The target is the bacterial Lcl C-terminal domain-containing protein.

Target sequence: MPASTRFIVLTNMSSAAVLDRETGLVWEQSPDGVDQYDLPNAHNHCNQLTTGGRLGWRLPTVQELGSLVDPTQSLPALPSGNPFINVQSGDYWSATTSGFSASQAWYVGFDYGYVNYAGEGSHRYAWCVRSGKGVDVQ

Starting binder: MIKEIELENSNNVLVKVLDYLMERYDGEEIKSLSMRYLKEDGNGKKEYKVEVEIGNEIEKYIVRA

A model of the two together, with the target as the first chain:
């Protein structure tokens, strides 16, 4: 699905959120491009958002975050023509723990579209997501 | 030692590769995954080099999707 039809900027959320029609998820249009967070604070940052006048924001799973990666693109590895802004060509936390240790979580590198994990005390960007259930695109 | 797989053509190729590897290596520690686009073949399939770190070893794949 081309980005122009895949991603819908939600005017009913003050154009601060994007519906991804391929997954039904709603993402921040402009994730924080300035601050990086350790893992607990990345969770807290997302859980406290009221972006678009809505609650229910959270750190994405590694699968959810990886669904935004276009491996044919780089710097950042996002689909051409996407409507996101302030996305850094760097590492973004997921909520998915390594399964080996609860103090480690997967992250996605949006410079080239790779997956790795790190200890919870290291600092990475946070891109918050929420369910699209109950979101009217009108 | 490069394994070759074909996956369903999708905008979510990284996710499909990750899901495939998580199932294939169930019970093992996947430490990292990298994917690099190589080329498009004559049938419109894209070809990717994938490296996955399992324990202390690197497994290499050519993925077509």
């Amino acid at each position: 699905m081309p980005a122009s039809t895949r991603f819908i900027v939600l005017t009913n959320m003050s154009s601060a959120a994007v519906l991804d029609r391929e997954t039904g998820l709603v993402w921040e249009q402009s994730p924080d491009g300035v601050d990086q967070y350790d893992l607990p604070n990345a969770h807290n940052h997302c859980n406290q958002l009221t972006t678009g006048g809505r609650l229910g924001w959270r750190l994405p799973t590694v699968q959810e975050l990886g669904s935004l990666v276009d491996p044919t693109q780089s710097l950042p590895a996002l689909p051409s023509g996407n409507p996101f802004i302030n996305v850094q060509s760097g590492d973004y936390w997921s909520a998915t723990t390594s399964g080996f240790s609860a103090s480690q979580a997967w992250y996605v590198g949006f410079d080239y579209g790779y997956v790795n994990y790190a200890g919870e005390g290291s600092h990475r960007y946070a891109w918050c997501v929420r369910s699209g259930k109950g979101v009217d695109v009108q | 030692m490069i394994k070759e797989i074909e996956l369903e053509n999708s905008n979510n190729v990284l996710v499909k590769v990750l899901d495939y590897l998580m199932e294939r290596y169930d019970g093992e520690e996947i430490k990292s995954l990298s994917m690099r686009y190589l080329k498009e073949d004559g049938n419109g399939k894209k070809e990717y080099k994938v490296e996955v770190e399992i324990g202390n070893e690197i497994e290499k794949y050519i993925v077509r999707a």

Every structure and outcome here is computed, and none is measured.

## Variant 1

Problem: In the binder, is valine in place of Ile30, with alanine in place of Leu33, an upgrade?

Solution: No, a large predicted downgrade. Loop residue Ile30 rests against target Trp106, and strand residue Leu33 forms a backbone hydrogen bond with target Val115. The variant has no reliable pose. Alanine can still make backbone bonds, so lost hydrophobic bulk is the likelier cause.

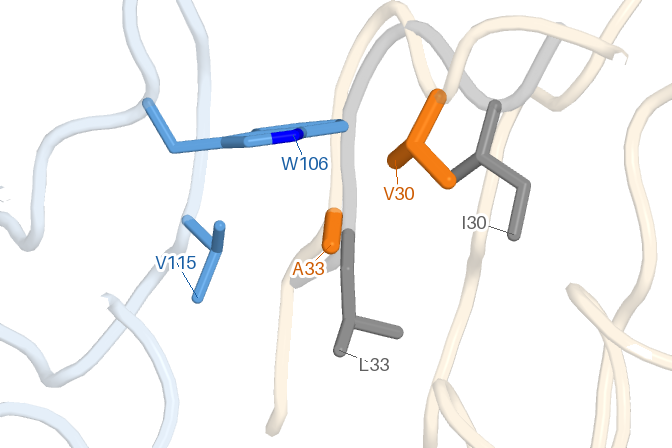
Val30 and Ala33, overlaid on the earlier pose, near target Trp106 and Val115, with old side chains gray, new ones orange and target residues blue. Here and below, any dashes link polar atoms that lie close in one sampled model; the text counts only contacts that most of the models share.

## Variant 2

Problem: Assume asparagine in place of Asp19 and isoleucine in place of Met35. Is binding predicted to drop?

Solution: No, it is predicted to rise sharply. Helix position 19 grazes target Gln63 before and after. Ile35 keeps methionine's contact with target Pro71 and adds packing and a backbone hydrogen bond with target Gly113. Branched isoleucine favors strands and may steady this pairing, though its effect is not isolated. This becomes the current lead.

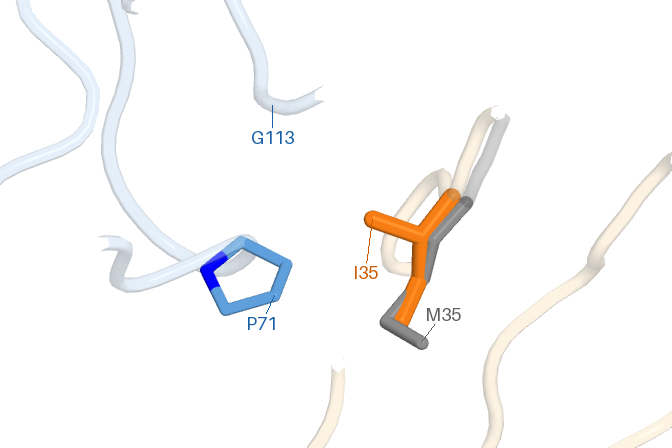
Isoleucine in place of Met35, with target Pro71 and Gly113.

## Variant 3

Problem: Do aspartate in place of Met22 and tyrosine in place of Glu28 leave binding intact?

Solution: No, they are predicted to impair it severely. Helix residue Met22 only brushes target Gln63, and loop residue Glu28 only brushes target Phe100. Such faint contacts do not explain why the variant cannot be placed confidently.

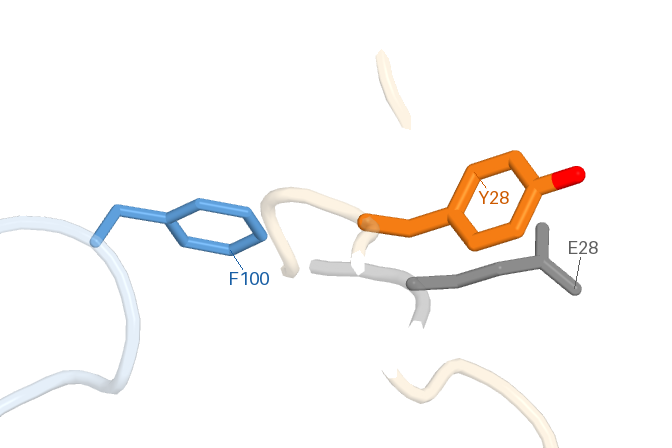
Tyrosine in place of Glu28, with target Phe100.

## Variant 4

Problem: What is the expected effect of valine in place of Ile30 and lysine in place of Tyr37?

Solution: They are expected to diminish binding greatly. In the current lead, Ile30 meets target Trp106 and strand residue Tyr37 lies against target Thr72. No dependable pose remains. Trading an aromatic ring for a flexible, charged chain may cost packing, but either substitution could be responsible.

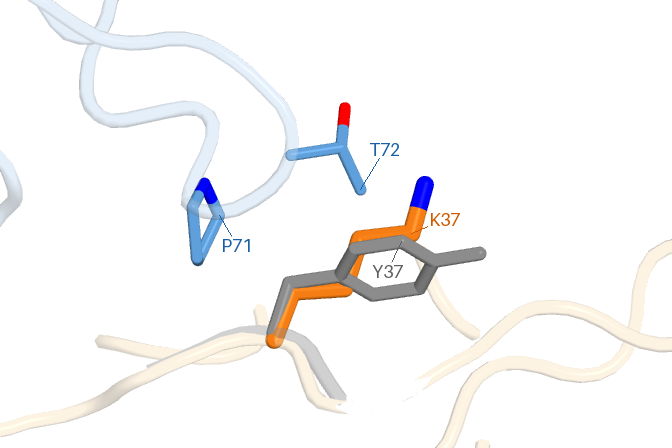
Lysine in place of Tyr37, overlaid on the earlier pose, with target Pro71 and Thr72.

## Variant 5

Problem: Assess whether tyrosine in place of Lys31 and phenylalanine in place of Leu33 are likely to gain or lose affinity.

Solution: Likely neither; predicted affinity holds. Tyr31 contacts target Tyr117 as lysine does. Phe33 keeps the backbone bond to target Val115 and adds packing there. Elsewhere, binder Leu14, Leu18 and Arg36 gain contacts with target Gly113, Gln63 and Tyr112, respectively. The strand seems to tolerate these rings without benefiting, and the current lead stays.

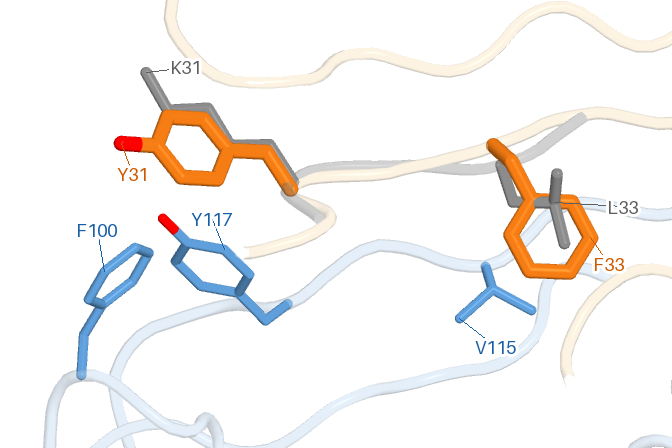
Tyr31 and Phe33 with target Phe100, Val115 and Tyr117.

## Variant 6

Problem: Is methionine in place of Glu29, with valine in place of Ile30 and glutamate in place of Lys46, an upgrade?

Solution: No, a steep predicted downgrade. Loop residue Glu29 packs against target Phe100 and hydrogen-bonds to target Tyr117; methionine, a poor hydrogen-bonding partner, keeps neither contact. Val30 only skims target Trp106 and Tyr117, and strand position 46 loses target Thr72. A new contact between binder Glu28 and target Gly99 apparently cannot compensate.

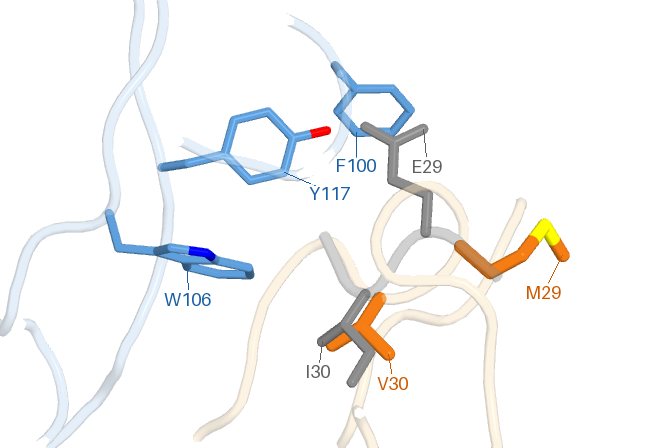
Met29 and Val30 with target Phe100, Trp106 and Tyr117.

## Variant 7

Problem: Assume arginine in place of Asn19 and valine in place of Gly27. Is binding predicted to drop?

Solution: Yes, it is predicted to drop sharply. Asn19 lightly touches target Gln63, as Gly27 does target Phe100, and the variant's placement is uncertain. The contacts explain little, though the loop may need a backbone shape that glycine adopts more easily than valine.

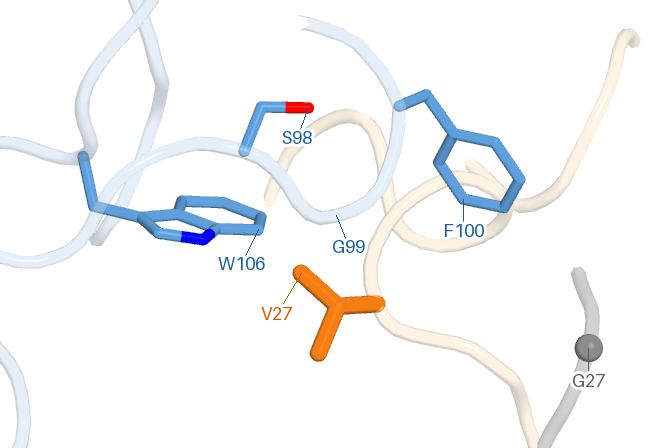
Valine in place of Gly27, overlaid on the earlier pose, with target Ser98, Gly99, Phe100 and Trp106.

## Variant 8

Problem: Do valine in place of Met22, tryptophan in place of Ser32 and phenylalanine in place of Ser34 leave binding intact?

Solution: No, predicted binding is badly impaired, with no trustworthy pose. Met22 grazes target Gln63, Ser32 sits against target Asn116, and Ser34 skims target Tyr112, Gly113 and Tyr114. The serines flank the backbone bond at position 33, where large rings could crowd the paired strands.

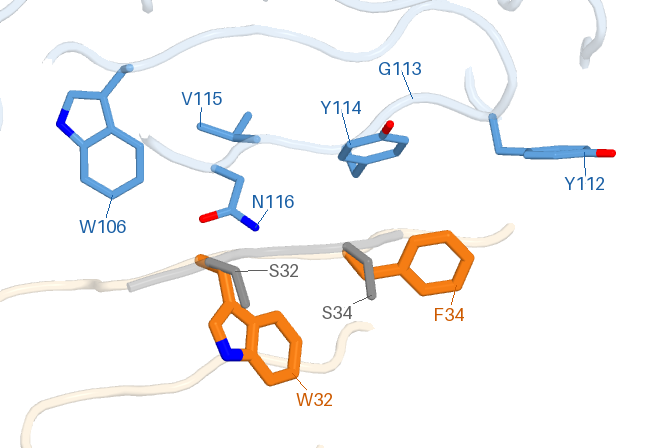
Trp32 and Phe34 with target Trp106 and Tyr112 through Asn116.

## Variant 9

Problem: What is the expected effect of leucine in place of each of Asn12, Glu29 and Ser32?

Solution: Binding is expected to weaken greatly. The original residues meet polar target groups: Asn12, in a loop, meets Ser67, Glu29 bonds to Tyr117, and Ser32 meets Asn116. Leucine's side chain cannot hydrogen-bond, which may be why no convincing complex emerges.

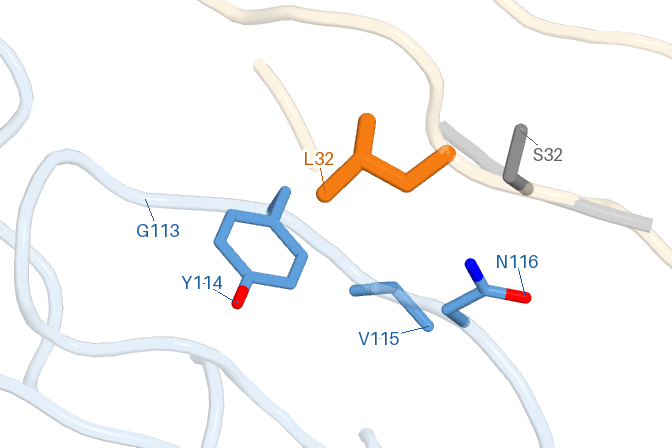
Leucine in place of Ser32, overlaid on the earlier pose, with target Gly113 through Asn116.

## Variant 10

Problem: Assess the likely change in affinity with histidine in place of Ile30, valine in place of Ser32 and histidine in place of Ile35.

Solution: A large loss is predicted, and the pose becomes unreliable. The isoleucines cover target Trp106 and Pro71, nonpolar surfaces that polar histidine probably suits less well. Ile35's backbone bond to target Gly113 and Ser32's contact with target Asn116 are also at stake.

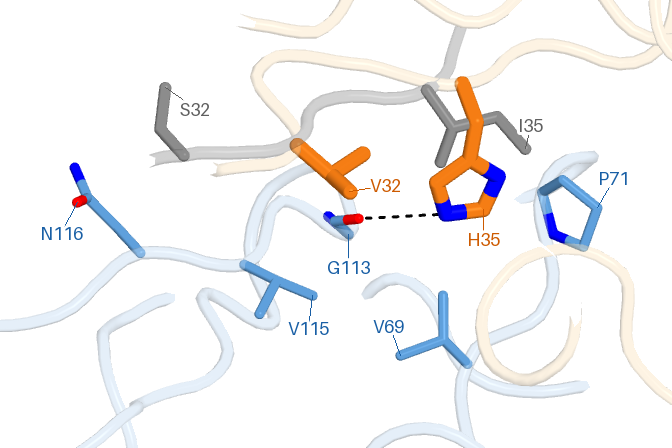
His35 and Val32 with target Val69, Pro71, Gly113, Val115 and Asn116.

## Variant 11

Problem: Is asparagine in place of Ser32, with glycine in place of Leu33 and aspartate in place of Ser34, an upgrade?

Solution: No, a major predicted downgrade. In the current lead, this stretch runs along target Tyr112 through Asn116, bonding to target Val115. All three replacements are poor strand formers, so a destabilized strand could explain the lack of a credible pose.

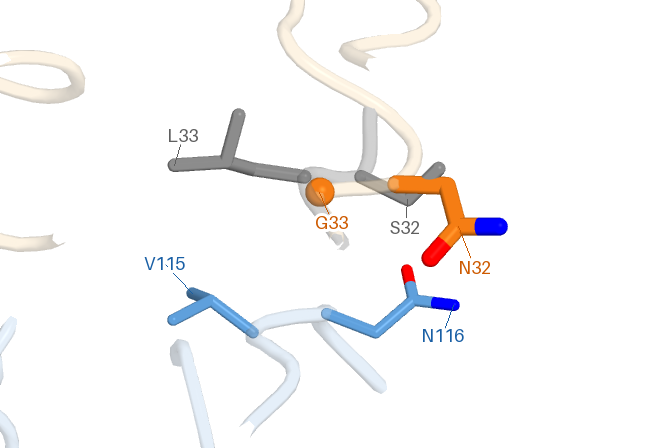
Asn32 and Gly33 with target Val115 and Asn116.

## Variant 12

Problem: Assume lysine in place of Asn11, arginine in place of Lys31 and phenylalanine in place of Lys49. Is binding predicted to drop?

Solution: No, it is predicted to rise. In the current lead, loop residue Asn11 only brushes target Met1 and Glu22. Lys11 packs against that glutamate, plausibly helped by opposite charges. Arg31 preserves the contact with target Tyr117, while strand position 49 has no lasting target contact either way. Their individual effects are unresolved, and all three pass into the new current lead.

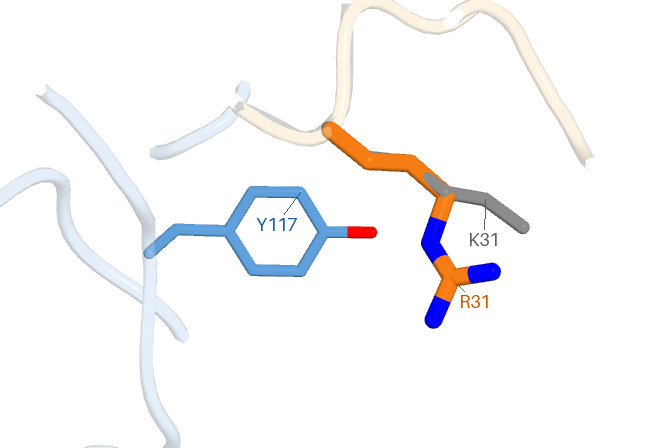
Arginine in place of Lys31, with target Tyr117.

## Variant 13

Problem: Do arginine in place of Leu14, aspartate in place of Glu29 and arginine in place of Ile35 leave binding intact?

Solution: No, severe impairment is predicted, without a reliable pose. Helix residue Leu14 covers target Val69 and Val115, and Ile35 covers target Pro71 and Gly113. Burying charges there is probably costly. Aspartate may also be too short to reach target Tyr117 as Glu29 does.

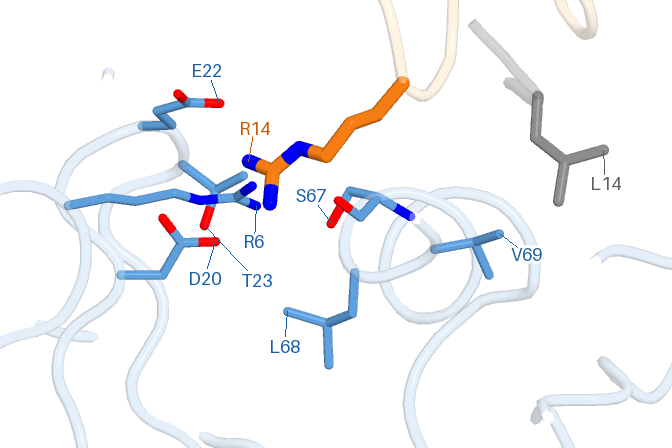
Arginine in place of Leu14, overlaid on the earlier pose, with nearby target residues including Ser67, Leu68 and Val69.

## Variant 14

Problem: What is the expected effect of glutamine in place of Asn12 and valine in place of Tyr37?

Solution: They are expected to diminish binding greatly. Gln12 still meets target Ser67, and Val37 keeps target Thr72 while adding Pro71. However, binder Ile35 loses its backbone bond to target Gly113, suggesting that strand pairing matters more than the added contact.

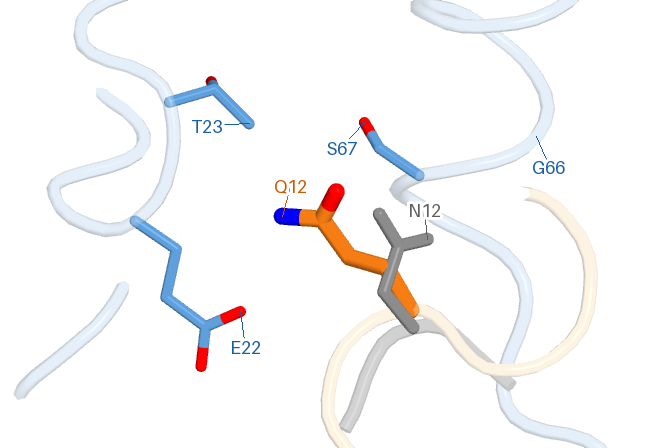
Glutamine in place of Asn12, with target Glu22, Thr23, Gly66 and Ser67.

## Variant 15

Problem: Assess whether asparagine in place of Ile30 and glutamine in place of Leu33 are likely to gain or lose affinity.

Solution: They are predicted to lose much of it, leaving no confident placement. Ile30 lies against target Trp106, and Leu33 pairs with target Val115. Polar amides probably fit these hydrophobic surroundings poorly.

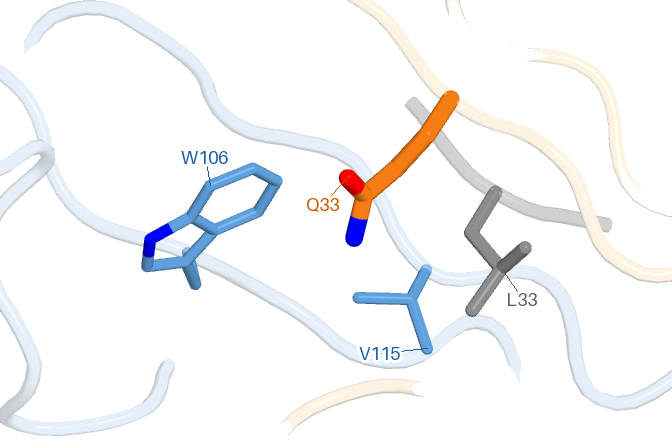
Glutamine in place of Leu33, with target Trp106 and Val115.

## Variant 16

Problem: Is arginine in place of Leu18, with leucine in place of Glu29, an upgrade?

Solution: No, a large predicted downgrade, with no dependable pose. Helix residue Leu18 rests on target Val62, an unpromising neighbor for a charge, and leucine cannot reproduce Glu29's hydrogen bond to target Tyr117. Either could account for the loss.

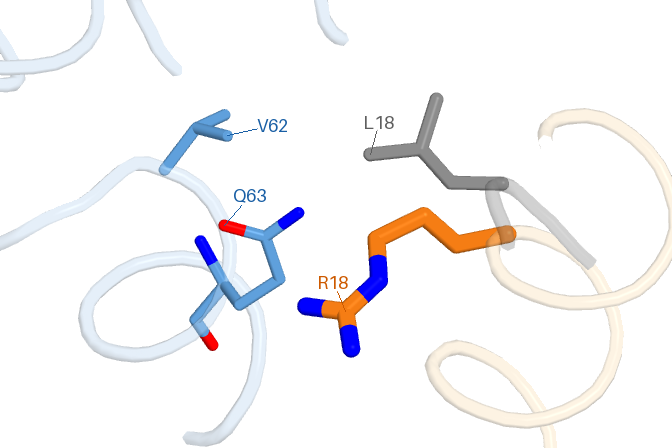
Arginine in place of Leu18, overlaid on the earlier pose, with target Val62 and Gln63.

## Variant 17

Problem: Assume phenylalanine in place of Leu18 and valine in place of Ile30. Is binding predicted to drop?

Solution: No, it is predicted to rise. Phe18 keeps target Val62 and also reaches target Trp106 and Val115. Val30 only grazes target Trp106 and Tyr117, while binder Met22 now packs against Trp106. The helix seems to take over the surface that Ile30 covers in the previous design, which may explain why valine is tolerated here but accompanies losses in variants 1, 4 and 6. Both substitutions are kept.

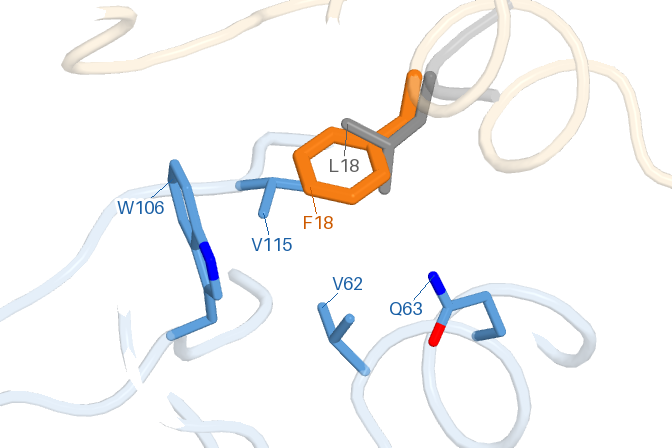
Phenylalanine in place of Leu18, with target Val62, Gln63, Trp106 and Val115.

## What the target wants

The best design combines variants 2, 12 and 17, and is predicted with a confident interface to bind far better than the start.

Final binder: MIKEIELENSKNVLVKVFNYLMERYDGEEVRSLSIRYLKEDGNGKKEYFVEVEIGNEIEKYIVRA

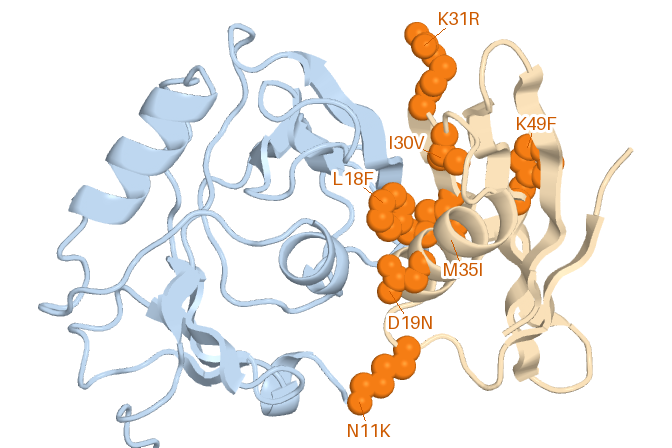
The final complex, with the target pale blue, the binder pale orange and side chains that differ from the start as orange spheres.

The predictions favor a binder strand whose positions 33 and 35 form backbone bonds with target Val115 and Gly113, with leucine or phenylalanine at 33, isoleucine at 35 and small serines at 32 and 34. They also favor a hydrophobic helix face, with Leu14, Phe18 and Met22 covering target Val62, Val69, Trp106 and Val115. Binder Val13, Tyr37, Lys46 and Tyr48 add packing around target Pro71 and Thr72.

Around this core, the modelled interface pairs binder Lys11 with target Glu22, and hydrogen-bonds binder Asn19 and Glu29 to target Gln63 and Tyr117, respectively.

The predictions disfavor charged or polar side chains on the hydrophobic patch, bulky or strand-weakening residues at 32 and 34, and replacing Glu29 or Tyr37. Because every variant combines substitutions, these preferences remain inferences.